# A minibinder against an EfeO-type cupredoxin-like domain

A phenylalanine sits in a loop of the target, an EfeO-type cupredoxin-like domain-containing protein, offering an aromatic surface among glutamates. The rest of the site consists of strands and of loops rich in proline and glycine.

Target sequence: MAARVTRRAALAAVLALAAGTAWSQSLATYAVVIKNGRIEPARLEVPAGVKIKLTIKNEGPGPAEFENLDLRVEKVLGPGASSFVVIHPLRPGSYKFFDEFHPEHSEMLIVAK

The starting design is a 71-residue minibinder: ELRDRRFYGRIPFDNDDQRRRLIAWFRRQIRLGRLTRRERLFLRRFFRYYRRNEEAQRLKREFDAYMRRRQ

The predicted pose of the binder on its target:
């Protein structure tokens, strides 16, 4: 009972936010998963010149920090958490992102074309 | 260059559950003696941001004791 109510309430809240915010309904949305300091996909192509949204799931076991400081993107996620970032329109090029808790093996490349 | 987290590095405050899970995970790492340098730097920011949160401040006391044992 509590789990069903919680899931229904969470869905309702998400839908209400999506309906009420223009940026949460951007056309170009991409999924990112961080697990044990690795980011998937390791390479993501996105359109240049338009806003994009990345949904981010941290599968753990520890915290993650999805980050590109040049683009001013930084999102801390607790173990098992999901969140998102909106990235301002990118010029054509390649952009490196990391999990700050595991920078040596967490590189993800976003390529804007 | 300088990683000034006051501008970009806002600590998540989406919900209490995310913060609570993060605290529990760090408490485990402290007990196991497994905090990395990056994790110690993150925790200093975390404690400053949550200076009025009782659970975070309890973790800070455990962290401070851990750091003294390492000296």
């Amino acid at each position: 009972m509590a789990a069903r109510v919680t899931r229904r309430a969470a869905l309702a809240a998400v839908l209400a936010l999506a309906a009420g915010t223009a940026w949460s309904q951007s056309l170009a949305t991409y999924a990112v998963v961080i697990k044990n300091g690795r980011i998937e996909p390791a390479r993501l192509e996105v359109p240049a010149g338009v806003k994009i949204k990345l949904t981010i799931k941290n599968e753990g076991p520890g915290p993650a920090e999805f980050e590109n400081l040049d683009l001013r993107v930084e999102k801390v996620l607790g173990p098992g958490a999901s969140s998102f970032v909106v990235i301002h329109p990118l010029r054509p090029g390649s952009y490196k992102f990391f999990d700050e808790f595991h920078p040596e093996h967490s590189e993800m490349l976003i390529v804007a074309k | 260059e300088l990683r000034d987290r006051r501008f970009y590095g806002r600590i998540p405050f989406d919900n209490d559950d995310q913060r609570r899970r993060l605290i529990a995970w760090f408490r485990r790492q402290i007990r196991l003696g497994r905090l990395t340098r990056r994790e110690r730097l993150f925790l200093r920011r975390f404690f400053r941001y949550y200076r009025r949160n009782e659970e975070a401040q309890r973790l800070k006391r455990e962290f401070d004791a851990y750091m003294r044992r390492r000296q």

All structures and outcomes here are computational predictions, and none has been confirmed by experiment.

At the start, binder helix 2 meets that phenylalanine, F101, along with the target's V76, E65 and E100. Helix 1 lies over the target's P61, G62, P63 and P79, and the loop before it reaches R72, E74 and S83. All residues numbered 61 or higher below belong to the target. Each variant is made from the current lead and compared with it.

## The two helices

R38Y, in helix 2, is predicted to strengthen binding. The arginine forms a salt bridge with target E100 and touches P103, whereas the tyrosine lies against E100 and F101 and hydrogen-bonds to E65. Elsewhere, binder R45 loses its salt bridge to E65, and Q18 gains a hydrogen bond to the target's G78 backbone. A ring with a polar tip seems to suit this aromatic and acidic patch. The variant becomes the current lead.

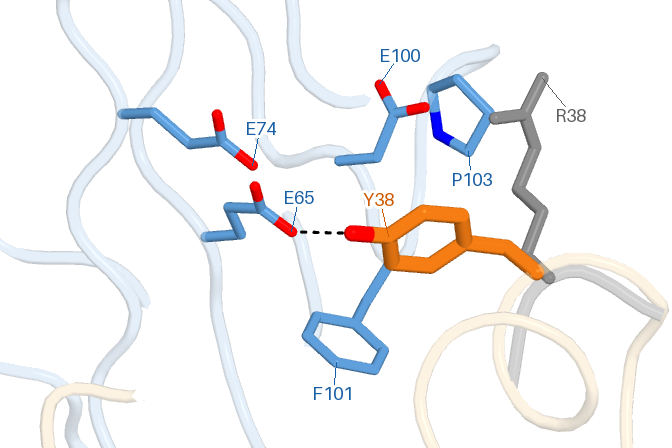
R38Y beside target E65, E100, F101 and P103, with the old side chain gray, the new one orange and target residues blue. Only one of the repeated predictions is pictured each time, with dashes for its possible hydrogen bonds; some don't hold up in repeat predictions, and the text doesn't count them.

R21E, in helix 1, leaves predicted affinity about the same. The arginine rests on target P79, which the glutamate only grazes, and binder W25 replaces L22 against that proline. Charge here appears to matter little, and the current lead keeps R21.

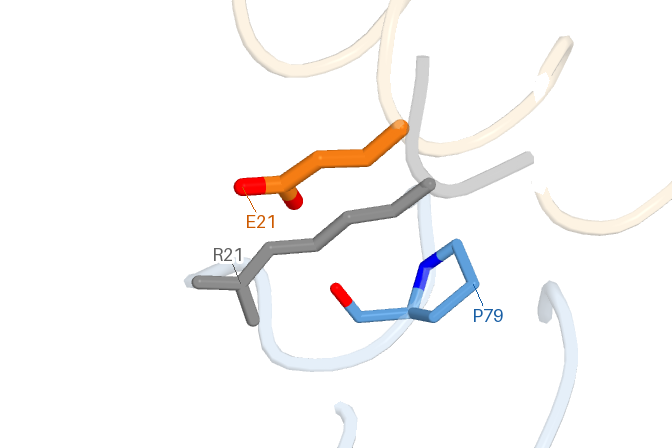
R21E beside target P79.

With W25V, also in helix 1, predicted affinity falls sharply. The tryptophan covers target G62 and P63, while the variant has no reliable modelled placement. A broad ring can lie flat on a glycine-proline loop, and valine is probably too small to do that job.

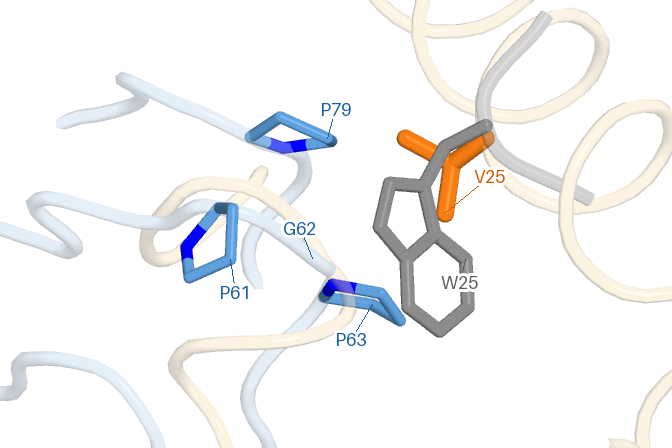
W25V laid onto the earlier design's pose, with target P61, G62, P63 and P79.

F42Y, in helix 2, is expected to reduce affinity. Both rings contact target V76 and F101, but the binder shifts, bringing its R10 against V76 and breaking the bond from Q18 to the G78 backbone. The added hydroxyl may be hard to accommodate between nonpolar neighbours.

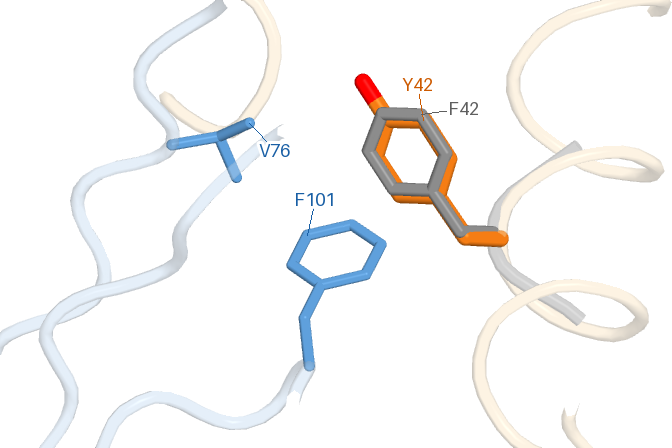
F42Y with target V76 and F101.

A variant carrying R3H in the loop and Q18H in helix 1 is predicted to bind more weakly. Position 3 makes no lasting contact in either form. Histidine 18 still touches target A81 but lacks the glutamine's hydrogen bond to the G78 backbone, and binder L22 leaves P79. The lost bond is a plausible cause, though neither mutation is tested alone.

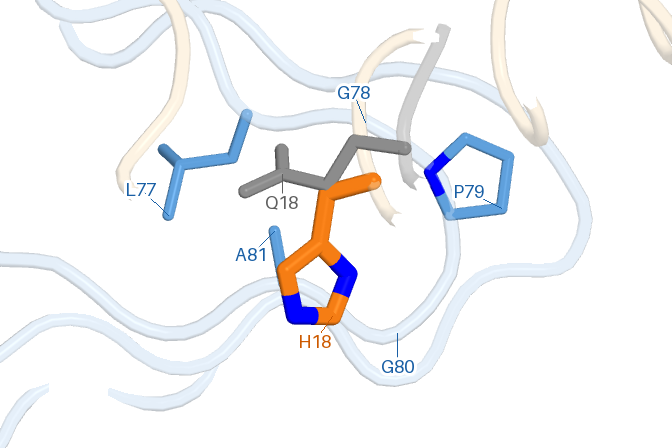
Q18H beside the target stretch from L77 to A81.

F42R is predicted to weaken binding greatly. The arginine keeps target F101 and forms a salt bridge with E65, but gives up V76 as the binder moves. Even with another new salt bridge, from binder D14 to target K75, charge pairing apparently cannot replace the nonpolar contact.

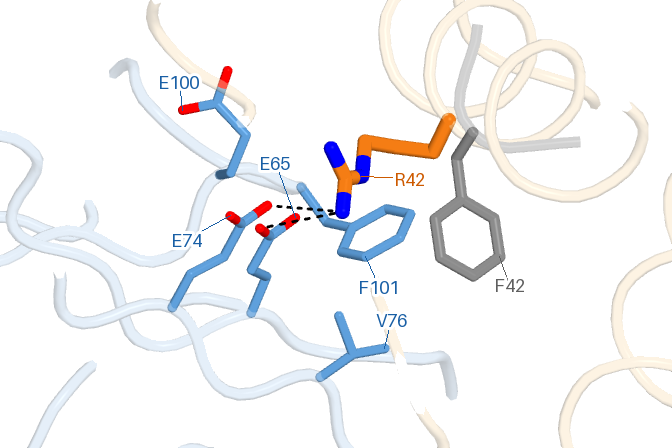
F42R among target E65, E74, V76, E100 and F101.

Combining the loop mutation P12L with F42Y lowers predicted affinity. Proline 12 touches target V76, whereas leucine finds no stable partner. Tyrosine 42 keeps V76 and F101, but helix 1 contacts rearrange: W25 gains a hold on target P61 and P79, while Q18, R21 and F26 lose contacts. Since F42Y is unfavorable alone, the leucine's share is unclear.

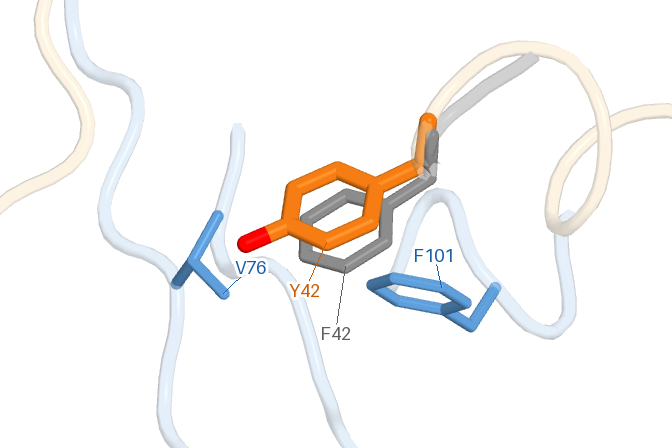
F42Y with target V76 and F101.

R21F in helix 1 and E39I in helix 2 are together expected to reduce affinity severely. The original side chains lean on target P79 and F101, respectively. The variant cannot be placed with confidence, so its contacts offer no explanation and neither mutation can be singled out.

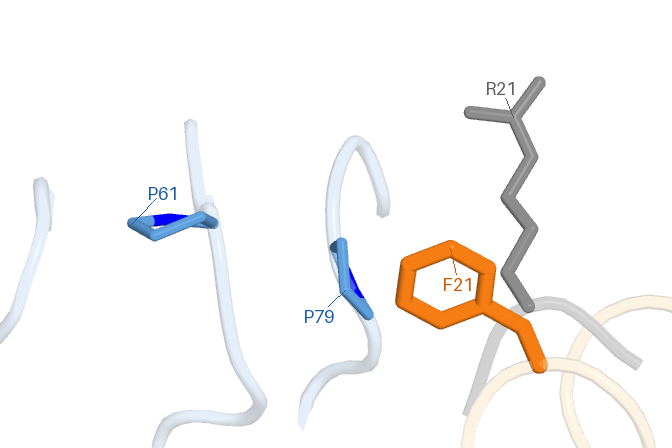
R21F near target P61 and P79.

Predicted affinity falls with R3N and E39V. Position 3 again has no consistent partner, while valine 39 only brushes target F101, where the glutamate rests. The binder shifts, its F42 leaves V76, and Q18 moves its hydrogen bond from the backbone of G78 to that of P79. A short, branched side chain may lack the reach needed at position 39.

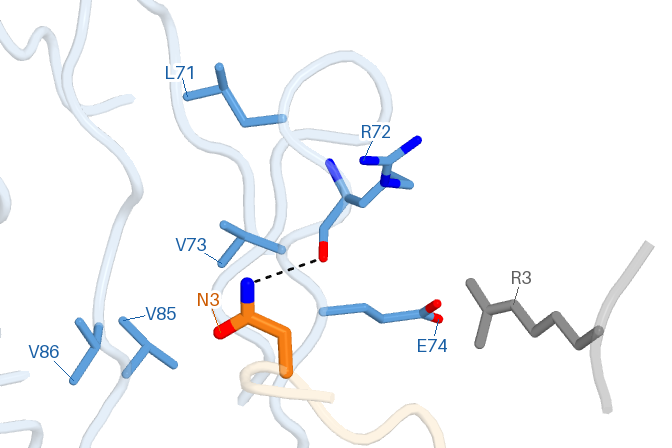
R3N with the old binder laid onto the new pose, near target L71 to E74, V85 and V86.

Y38F is predicted to weaken binding. The ring still lies against target E100 and F101, but the hydrogen bond to E65 disappears, and a new contact between binder Y8 and target E74 does not compensate. Because only the hydroxyl is removed, this suggests that its bond is part of the tyrosine's value.

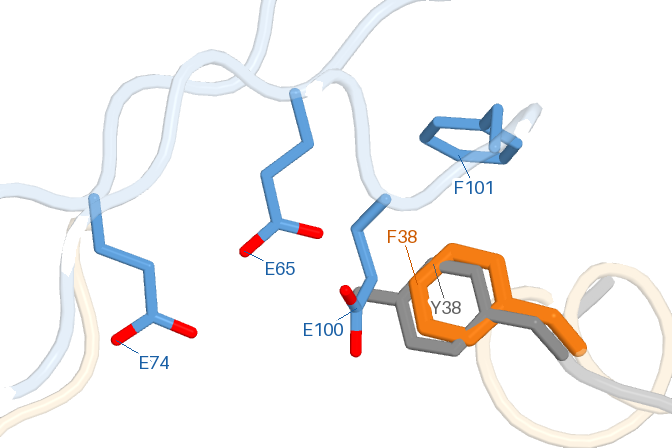
Y38F among target E65, E74, E100 and F101.

The F42I variant is predicted to bind far more weakly. Isoleucine retains target F101 but misses V76, and in the shifted complex binder L22 and F26 lose P79 and P63, respectively. Being hydrophobic seems insufficient here without the shape to span V76 and F101.

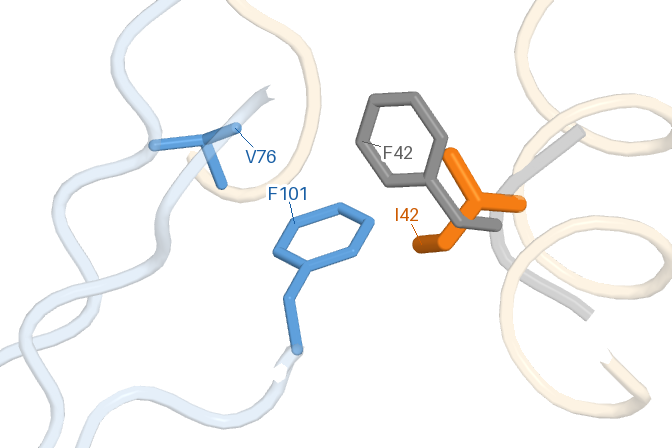
F42I with target V76 and F101.

## The binder loop and the target strands

F7K in the loop, paired with Q18K, brings a steep fall in predicted affinity. In the current lead, F7 lies against target R72, while Q18 touches A81 and bonds to the G78 backbone. No dependable arrangement emerges for the variant. Lysine near R72 could be repelled, but the two effects cannot be separated. The current lead still carries only R38Y.

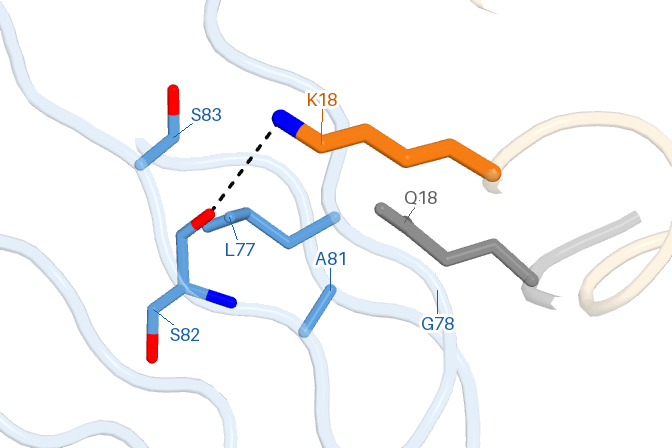
Q18K near target L77, G78, A81, S82 and S83.

P12E is expected to enhance affinity. The proline rests on target V76, and the glutamate only skims K75 and V76, so its own contacts explain little. The binder resettles, however: I11 meets V76, and R5 and D14 form salt bridges with target E67 and K75, while helix 1 loses contacts with G78 and P79. Removing proline may free the loop to follow the target strand, although the earlier leucine, paired with F42Y, brought no net gain. This variant becomes the current lead.

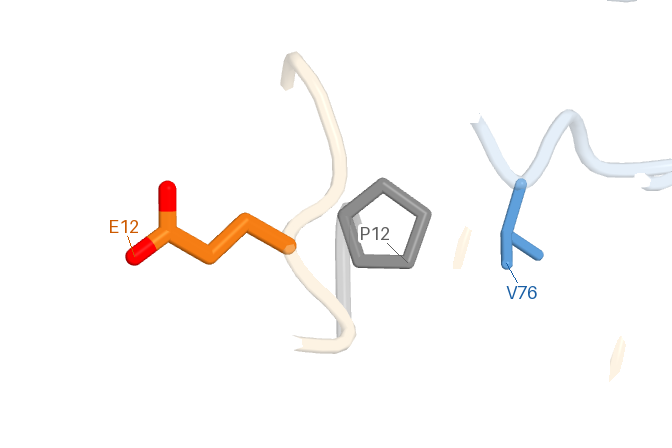
P12E beside target V76.

With R5K in the loop and F42M in helix 2, predicted affinity rises. Lysine 5 gives up the arginine's salt bridges to target E67 and E74 and its contact with L69, while methionine 42 keeps both V76 and F101. As the binder shifts, E12 gains a salt bridge to K75 and a backbone-to-backbone hydrogen bond with V76, I11 reaches L77, and D14 releases K75 and S83. Flexible methionine may let the loop settle, but the credit belongs to the pair. Both mutations join the current lead.

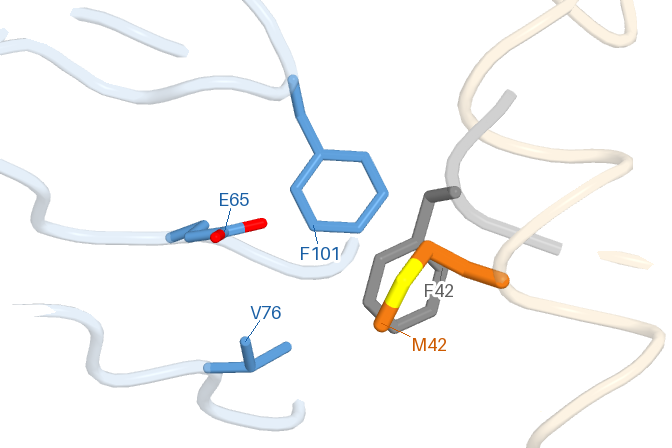
F42M with target E65, V76 and F101.

## Across the helices and loop

Together, W25V and M42L are predicted to weaken binding drastically. In the current lead, W25 covers target P61, G62 and P63, and M42 spans V76 and F101. The variant has no trustworthy modelled position. W25V alone had a similar effect earlier, so little can be concluded about leucine.

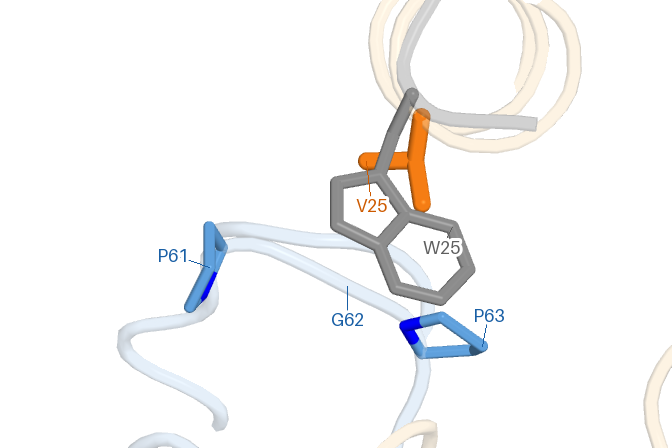
W25V laid onto the earlier design's pose, with target P61, G62 and P63.

The loop mutations I11A and E12K are expected to reduce affinity greatly. I11 lies against target V76 and L77, while E12 pairs with K75, hydrogen-bonds to S83 and makes backbone bonds with V76 and G78. Neither replacement holds a lasting contact. Alanine removes nonpolar surface and lysine puts a like charge near K75, which together probably peel this segment away.

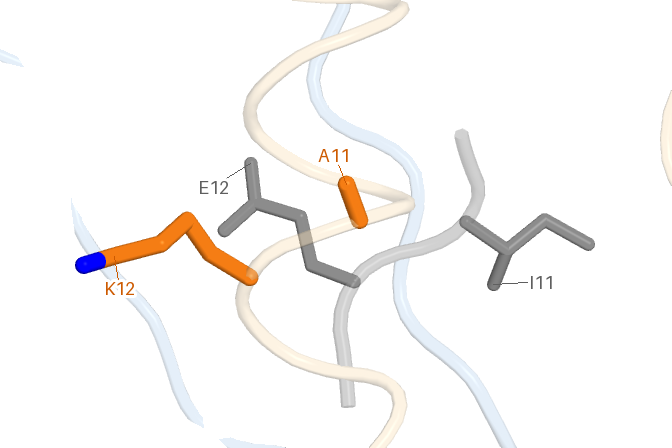
I11A and E12K with the old binder laid onto the new pose, and no target residue close enough to be drawn.

L22F, in helix 1, makes no appreciable difference to predicted affinity. Either side chain sits against target P63 and P79. Binder R6 gains a salt bridge to E67 and F26 meets P63, while Y38 loses some contact with E65. The larger ring seems tolerated without benefit, so L22 stays.

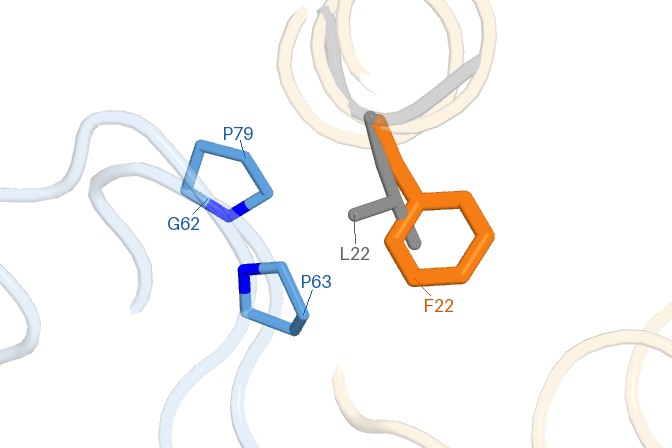
L22F with target G62, P63 and P79.

A variant with E12W and Y38Q is predicted to bind more weakly. Tryptophan 12 preserves the backbone bonds to target V76 and G78 and adds a bond to the S82 backbone, but loses the K75 salt bridge and the S83 hydrogen bond. Glutamine 38 touches E100 and F101 without engaging E65. Losses at either position could account for the decline.

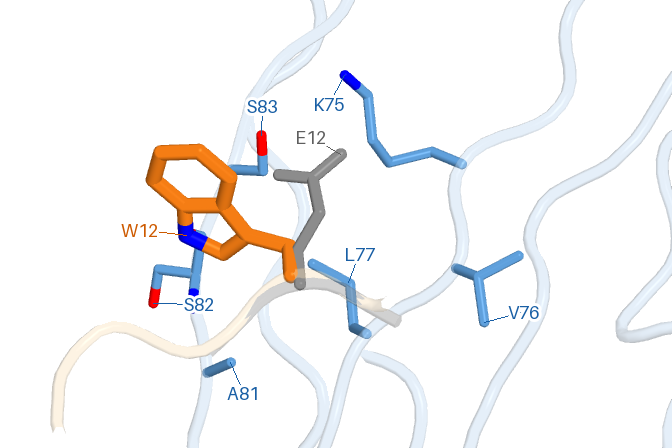
E12W beside target K75, V76, L77, S82 and S83.

## The whole interface

The best design overall carries R5K, P12E, R38Y and F42M. Its interface is modelled with confidence, and it is predicted to bind far more tightly than the starting design.

Final sequence: ELRDKRFYGRIEFDNDDQRRRLIAWFRRQIRLGRLTRYERLMLRRFFRYYRRNEEAQRLKREFDAYMRRRQ

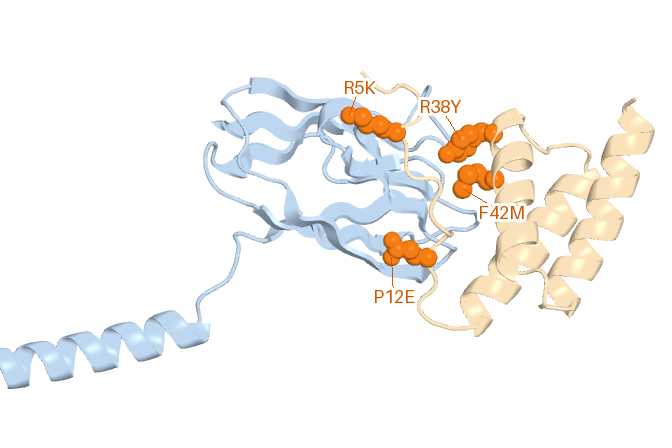
The final complex, with the target pale blue, the binder pale orange and side chains that differ from the start as orange spheres.

In the binder loop, the predictions favor a backbone that can hydrogen-bond to target V76 and G78, with a nonpolar residue at 11 and a glutamate at 12 facing K75. The salt bridges from position 5 appear dispensable.

In helix 1, they favor a broad tryptophan at 25 over target P61 to P63, and probably a glutamine at 18 to bond with the target's loop backbone. Position 22 accepts leucine or phenylalanine, and position 21 tolerates a charge reversal.

In helix 2, they favor tyrosine at 38, with its ring on target F101 and its hydroxyl at E65. Position 42 suits a nonpolar side chain that reaches both V76 and F101, such as methionine or phenylalanine.

The predictions argue against valine at 25, removing the hydroxyl at 38, and tyrosine, arginine or isoleucine at 42. On the weaker evidence of paired mutations, they also disfavor alanine at 11, lysine at 12, histidine or lysine at 18, and β-branched residues at 39.